Substitutions in a nanobody against an NAD-dependent epimerase

The target is an NAD-dependent epimerase from Actinomycetes.

Target sequence: MFVVATPARAIDGKKLIDAVPSLARIARENGVRLSFVGGAASLLVAEGGPRLFDTPEFPAEYKDEAGSHAGVLGLLREQPEGLDWFYVSPAAEFGAWTPGERRGEFRIGGDVLVTDENGKSHIGGDDFAIAYVDEIEQPKHRRARFTVAY

Starting nanobody, numbered sequentially along the chain: EVQLVESGGGLVQAGGSLRLSCAASGFTGSILFSGWYRQAPGKQRVVVASIYAGVRITYSNSVKGRFTISRDNAKNTVYLQMNSLKPEDTAVYYCAKYAWGPGGRGLGWDEYWGQGTQVTVSS

A model of the two together, with the target as the first chain:
Amino acid sequence: MFVVATPARAIDGKKLIDAVPSLARIARENGVRLSFVGGAASLLVAEGGPRLFDTPEFPAEYKDEAGSHAGVLGLLREQPEGLDWFYVSPAAEFGAWTPGERRGEFRIGGDVLVTDENGKSHIGGDDFAIAYVDEIEQPKHRRARFTVAY
Amino acid sequence: EVQLVESGGGLVQAGGSLRLSCAASGFTGSILFSGWYRQAPGKQRVVVASIYAGVRITYSNSVKGRFTISRDNAKNTVYLQMNSLKPEDTAVYYCAKYAWGPGGRGLGWDEYWGQGTQVTVSS
């Protein structure tokens, strides 16, 4: 199992998206499942779109990072059937959790933004990690993106 | 410097209407989420209506069909049109906005709240 959780932005001149073809080839050739901690910006705001990334409200200063996360998903979707991959998008509000917040339950969605009864799309880091490990231990998504939210 | 100011509250008879406004100033970034919340006496603050990215609008079941959230980006203002008001709608109404933050993989880091506006619905 390859787990990729690195930032999508350039680090020392290398972007994650540039590594995807090599990671995919190596994983496919060795029969190893490939997975990514993804971004939320490629999620559809509502059924039928648009993506969060494509809305006027998406700030220009974050387009490079979010665009890279979306580009990784695009490259994964182009991979041949011989590669088993999954990509986990957090909720729209992620990385702003309170330390120690862990509910122990969450919802799984596909390509559309998941919101709770209060209209928020959010997930804590501990519950996101649980959802990721659950997929590793009991695979339910092959060659697919899914999202996690409360 | 960032300020959210609610207005438009007041006393109204059951069945009446009010329009709340939330004017925002001092923002330097884009606003991802705007929402209206209310807190009735002795209860927790709960969402009644929200807009994500100007596209996804959500209402609580208790206000669906009666309340309408809308926005005017040119004025940095979000509205809540409240029709067919009931005594159960009596509460302090707050607006909240989430601006983009440095999240890397997620969005909506900075949270801002107004001071609230009282809505009282008499029977």
């Amino acid at each position: 199992m390859f787990v990729v959780a690195t930032p999508a932005r350039a680090i020392d001149g290398k972007k994650l998206i540039d590594a995807v073809p090599s990671l995919a080839r190596i994983a496919r050739e060795n029969g190893v499942r490939l997975s990514f901690v993804g971004g939320a910006a490629s999620l559809l705001v509502a059924e039928g779109g648009p993506r969060l990334f494509d809305t006027p409200e998406f700030p220009a200063e974050y387009k490079d990072e979010a665009g890279s996360h979306a580009g990784v998903l695009g490259l994964l979707r182009e991979q041949p059937e011989g590669l088993d991959w999954f990509y986990v998008s957090p909720a729209a509000e992620f990385g702003a959790w309170t330390p120690g917040e862990r509910r122990g339950e969450f919802r799984i969605g596909g390509d559309v933004l998941v919101t709770d009864e209060n209209g928020k799309s959010h997930i804590g880091g501990d519950d996101f990690a649980i959802a990721y490990v659950d997929e590793i231990e009991q695979p339910k998504h092959r060659r697919a993106r899914f999202t996690v939210a409360y | 410097e960032v300020q959210l100011v609610e207005s438009g509250g007041g006393l109204v008879q059951a069945g009446g209407s009010l329009r709340l406004s939330c004017a925002a100033s001092g923002f330097t970034g884009s606003i991802l989420f705007s929402g209206w919340y209310r807190q009735a006496p002795g209860k927790q603050r709960v969402v009644v209506a929200s807009i994500y990215a100007g596209v996804r609008i959500t209402y609580s079941n208790s206000v669906k069909g009666r309340f309408t959230i809308s926005r005017d980006n040119a004025k940095n203002t979000v509205y809540l049109q409240m029709n067919s008001l009931k005594p159960e709608d009596t509460a302090v109404y707050y607006c909240a906005k989430y601006a983009w933050g440095p999240g890397g993989r997620g969005l909506g880091w900075d949270e801002y709240w107004g001071q609230g506006t009282q809505v009282t619905v008499s029977s």

All structures and outcomes here are computed predictions, not assay measurements.

The first variant is G106P, in the binder's CDR3, where Gly106 only grazes the target's Ala91, Ala92 and Phe94. If the binder takes on G106P, its engagement with the target is predicted to be preserved. The proline brushes target Phe94 and Gly95, so the loop seems to accept a stiffer residue without profiting from it. The starting design remains the reference, the best design so far, on which each variant is built and against which it is judged.

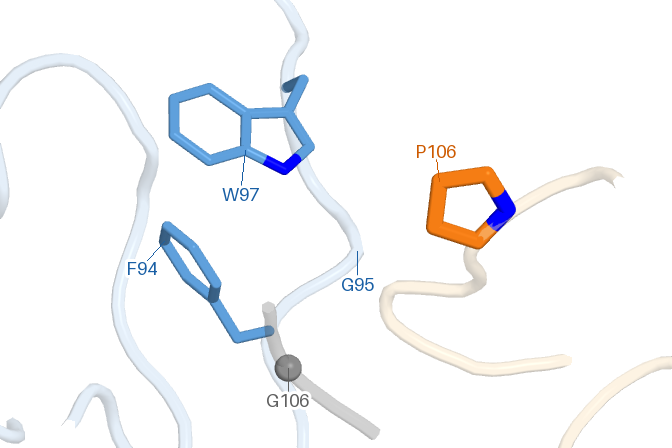
G106P near target Phe94, Gly95 and Trp97, with the old binder laid onto the new pose, the old side chain gray, the new one orange and target residues blue. Only one of the repeated predictions is pictured each time, with dashes for its possible hydrogen bonds; some don't hold up in repeat predictions, and the text doesn't count them.

G104L replaces another CDR3 glycine, one that lightly touches target Glu65. Against the target, the G104L form is predicted to perform on a par with the reference. The leucine skims target Glu65, Phe94 and Gly95, while binder Arg105 gains packing against target Thr6. The added side chain probably buries too little surface to matter, and it is not kept.

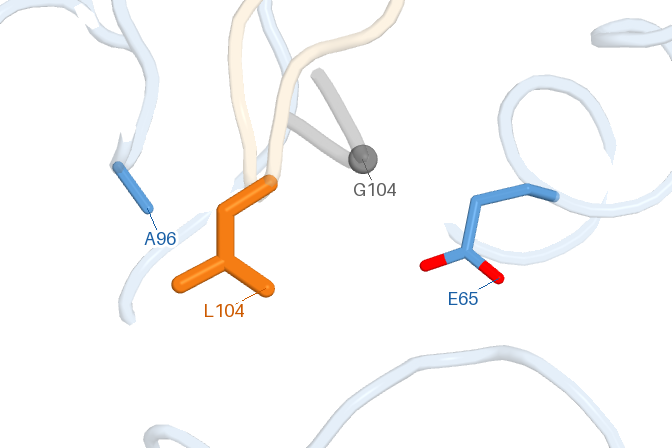
G104L with target Glu65 and Ala96.

F33Y/R105L changes two loops. In CDR1, Phe33 rests against target Gly119. In CDR3, Arg105 lies against target Val37, His69 and Phe94, and hydrogen-bonds to His69 and the backbones of Ala5, Thr6, Val37 and Ala40. Swap in F33Y/R105L and the nanobody ends up a far stronger predicted binder, making this the new reference.

Tyr33 hydrogen-bonds to the backbone of target Asn118 and lies along Asn118, Gly119 and Lys120. Leu105 retains only a faint contact with target Phe94. The new hydroxyl may anchor CDR1, and removing arginine may spare the cost of burying a charge, but neither substitution is tested alone, so the gain belongs to the pair.

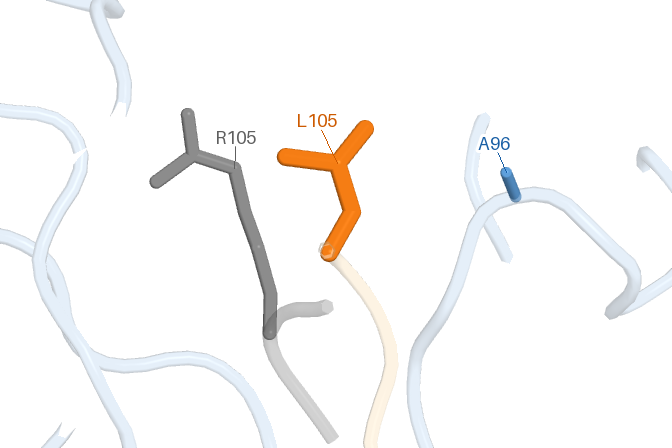
R105L with target Ala96, the old binder overlaid on the new pose.

G54L alters CDR2, where Gly54 just reaches target Glu57. This variant is predicted to bind the target far worse, and glycine stays. No reliable bound structure emerges, so there are no new contacts to explain the loss. The turn may need a backbone shape that glycine adopts easily, or it may lack room for leucine.

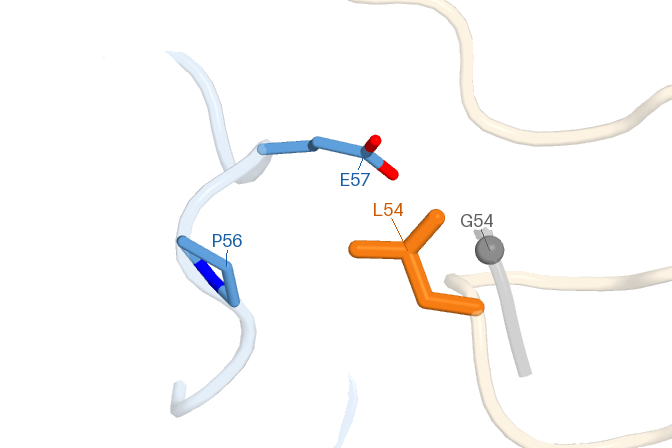
G54L with target Pro56 and Glu57.

G108V replaces a CDR3 glycine in glancing contact with target Trp97. If G108V goes ahead, the reference is expected to be matched as a binder. Valine grazes target Phe94, Gly95 and Thr98, and binder Leu107 picks up packing against target Tyr62. These additions appear too modest to help, and the reference keeps Gly108.

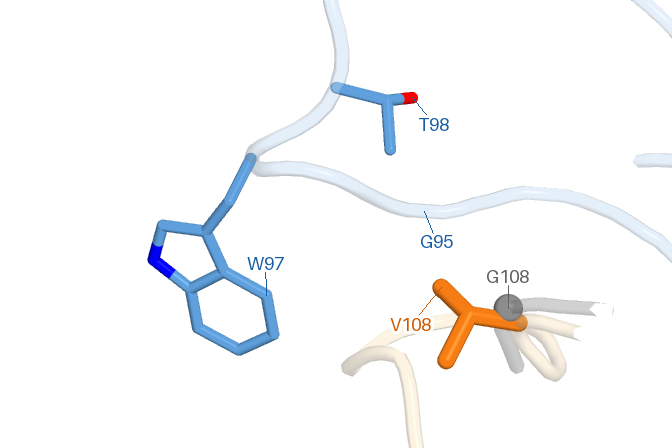
G108V with target Gly95, Trp97 and Thr98.

W109G removes a CDR3 tryptophan that sits against target Ala92 and Glu93. For this variant, predicted affinity rises relative to the reference, and the substitution is carried forward. Gly109 has no stable target contact, but other binder residues adjust. Trp100 gains packing against target Glu57, and Leu105 meets target His69 and forms a backbone hydrogen bond with Ala40. Binder Tyr98 loses its hydrogen bond to target Lys120. Less bulk or more flexibility at position 109 plausibly lets the rest of CDR3 settle better, so a residue that touches the target is not necessarily helping.

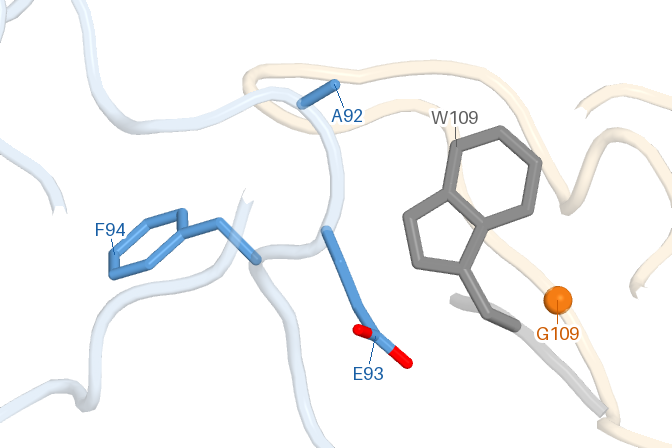
W109G with target Ala92, Glu93 and Phe94.

P102W/L105Q makes two CDR3 substitutions. Pro102 scarcely meets target Tyr62, whereas Leu105 now nestles against target Val37, His69 and Phe94 and holds its backbone bond to Ala40. If the binder takes on both, its predicted engagement is unchanged, and the pair is set aside.

Trp102 lies against target Tyr62, Glu65 and Ala66 and hydrogen-bonds to Glu65. Gln105 contacts target Gly38, Pro90 and Phe94 and keeps the Ala40 bond. Among the shifts elsewhere, binder Gly104 gains a backbone hydrogen bond to target His69, while binder Gly101 loses one to target Tyr62. Gains and losses may simply cancel.

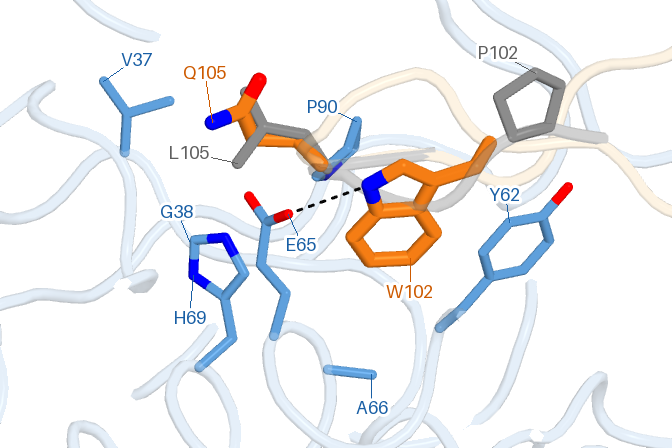
P102W/L105Q with target Val37, Gly38, Tyr62, Glu65, Ala66, His69 and Pro90.

S30T/S50E changes Ser30 in CDR1, which hydrogen-bonds to the backbone of target Glu57, and Ser50 in CDR2, which brushes target Asn118 and Gly119. Against the target, this form is predicted to perform worse than the reference, so both serines stay.

Thr30 keeps the Glu57 bond, and Glu50 presses on target Gly119 and forms a salt bridge with Lys120. The neighboring binder residues rearrange: Tyr33 loses its hydrogen bond to target Asn118 and its packing against Gly119, although framework Tyr37 and Val47 gain hydrogen bonds. Glutamate may disturb the fit around this target loop more than its salt bridge repays, but the two substitutions are not tested separately.

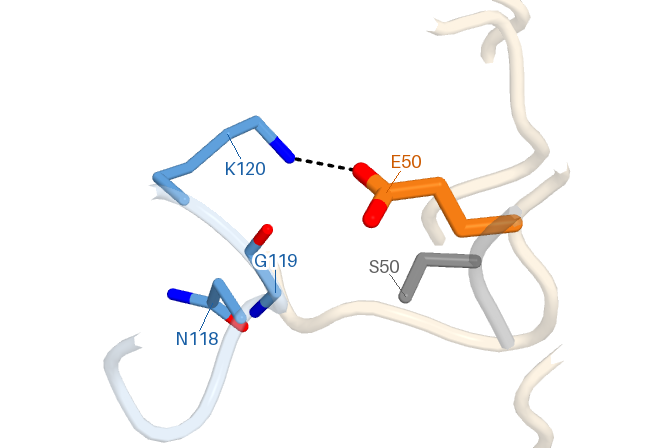
S50E with target Asn118, Gly119 and Lys120.

L32V shortens a CDR1 leucine that makes marginal contact with target Leu52. Swap it in and the nanobody is expected to bind just like the reference. Val32 has no lasting target contact, and binder Tyr52 and Gly101 shed some of theirs without evident cost. Position 32 seems peripheral, and the reference is unchanged.

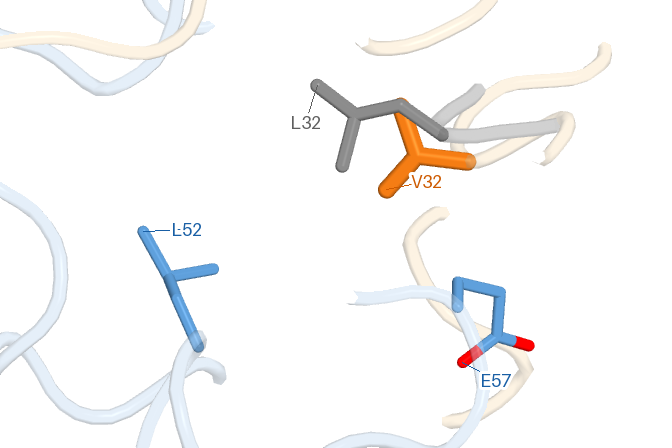
L32V with target Leu52 and Glu57.

L105W enlarges the CDR3 leucine that sits against target Val37, His69 and Phe94. The prediction for this variant is that it binds the target about the same. Tryptophan keeps those contacts and the Ala40 backbone bond, reaches target Pro7 and Gly38, and hydrogen-bonds to the backbone of Val37. The site appears roomy, but filling it further brings no clear reward, and Leu105 stays.

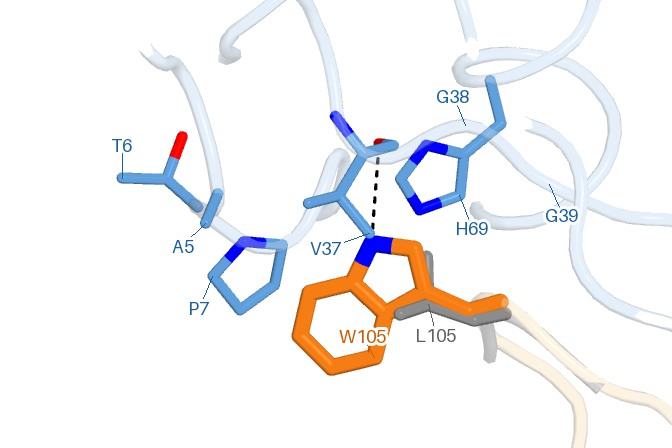
L105W with target residues including Pro7, Val37, Gly38 and His69.

S30P replaces the CDR1 serine that hydrogen-bonds to the backbone of target Glu57. If S30P goes ahead, the variant is predicted to match the reference. Proline rests against Glu57 instead of bonding to it, and binder Tyr52 loses its packing with target Ser121. The serine's hydrogen bond therefore looks dispensable, though proline is not adopted.

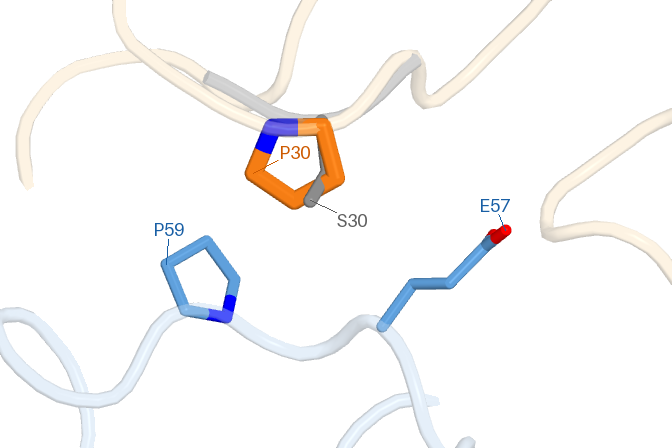
S30P with target Glu57 and Pro59.

I31A trims the adjacent CDR1 isoleucine, which only skims target Glu57. For I31A, computed affinity stays level with the reference. Alanine makes the same slight contact, suggesting that the larger side chain adds little to the interface. The reference keeps Ile31.

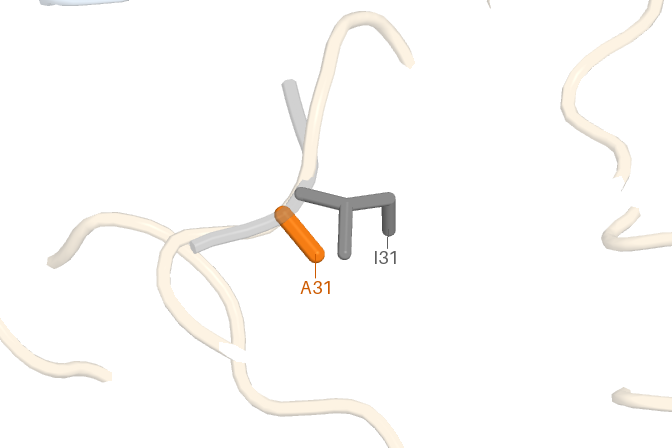
I31A, with no target residue near enough to be drawn.

L107M changes a CDR3 leucine that fits against target Ala40, Ala41, Leu52 and Phe58 and shares a backbone hydrogen bond with Ala92. If the binder takes on L107M, its modelled engagement is preserved. Methionine retains only the Phe58 packing and the Ala92 bond, which may be the contacts that matter most here. The substitution is not carried forward.

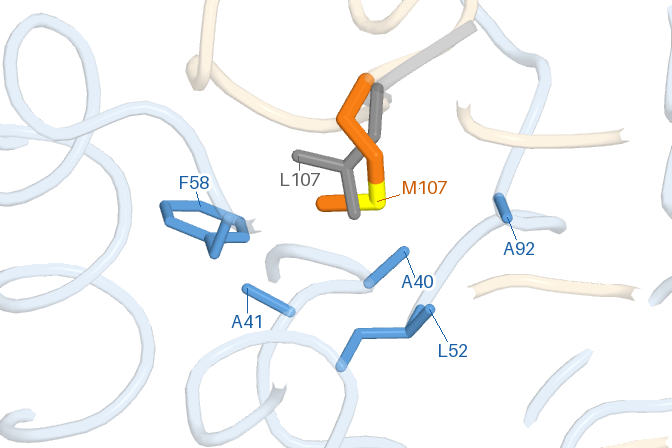
L107M with target Ala40, Ala41, Leu52, Phe58 and Ala92.

Y98R replaces a tyrosine near the start of CDR3 that leans on target Lys120. Against the target, the Y98R form is predicted to perform better than the reference, and it takes over that role. Arg98 lies against target Glu93 and forms a salt bridge with it. Binder Tyr52 also gains packing against Glu93, while binder Gly101 loses its backbone bond to target Tyr62. Pairing the acidic Glu93 with a positive side chain is the likely source of the gain.

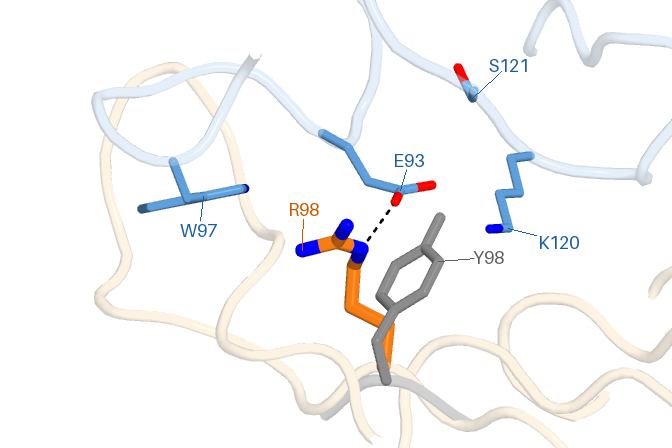
Y98R with target Glu93, Trp97, Lys120 and Ser121.

Y52A removes the ring of a CDR2 tyrosine that contacts target Leu52, Ala92, Glu93, Leu113, Lys120 and Ser121 and hydrogen-bonds to Glu93. Swap in Y52A and the nanobody ends up a far weaker predicted binder, so tyrosine stays. Alanine merely grazes target Val45 and Gly119, and binder Arg98 now sits close to the like charge of target Lys120. Losing the ring and its hydroxyl probably hollows out a central part of the interface.

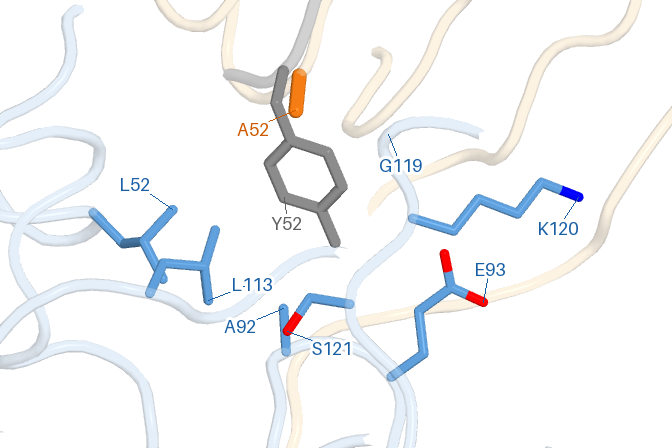
Y52A with target Leu52, Ala92, Glu93, Leu113, Gly119, Lys120 and Ser121.

The best design overall is F33Y/Y98R/R105L/W109G. Its interface is modelled with confidence, and it is predicted to bind far better than the starting nanobody.

Final sequence: EVQLVESGGGLVQAGGSLRLSCAASGFTGSILYSGWYRQAPGKQRVVVASIYAGVRITYSNSVKGRFTISRDNAKNTVYLQMNSLKPEDTAVYYCAKRAWGPGGLGLGGDEYWGQGTQVTVSS

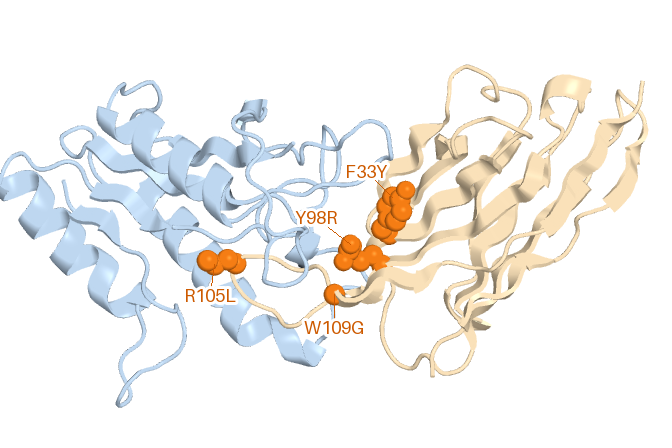
The final complex, with the target pale blue, the binder pale orange and the side chains that differ from the start shown as orange spheres.

Against this target, the predictions favor a binder that grips Glu93 and the loop from Leu113 to Ser121. On the binder, that means tyrosine at 52 for packing and hydrogen bonding, and arginine at 98 to pair with target Glu93. Tyrosine at 33, which bonds to target Asn118, is favored together with leucine at 105. The modelled interface also includes binder residues that are never varied: Arg56 bonds to target Val45, Leu113 and Thr115, Arg71 pairs with target Glu57, Trp100 covers target Phe58 and Pro59, and Glu111 pairs with target Lys120.

In CDR3, the predictions prefer glycine to tryptophan at 109, and accept uncharged residues of several sizes at 105 and either leucine or methionine at 107, with the backbone bonds to target Ala40 and Ala92 intact. The single substitutions tried at binder positions 30 to 32, 104, 106 and 108 make little difference. The changes to avoid are stripping the ring from Tyr52, putting a bulky residue such as leucine in place of Gly54, and introducing glutamate at 50 together with threonine at 30.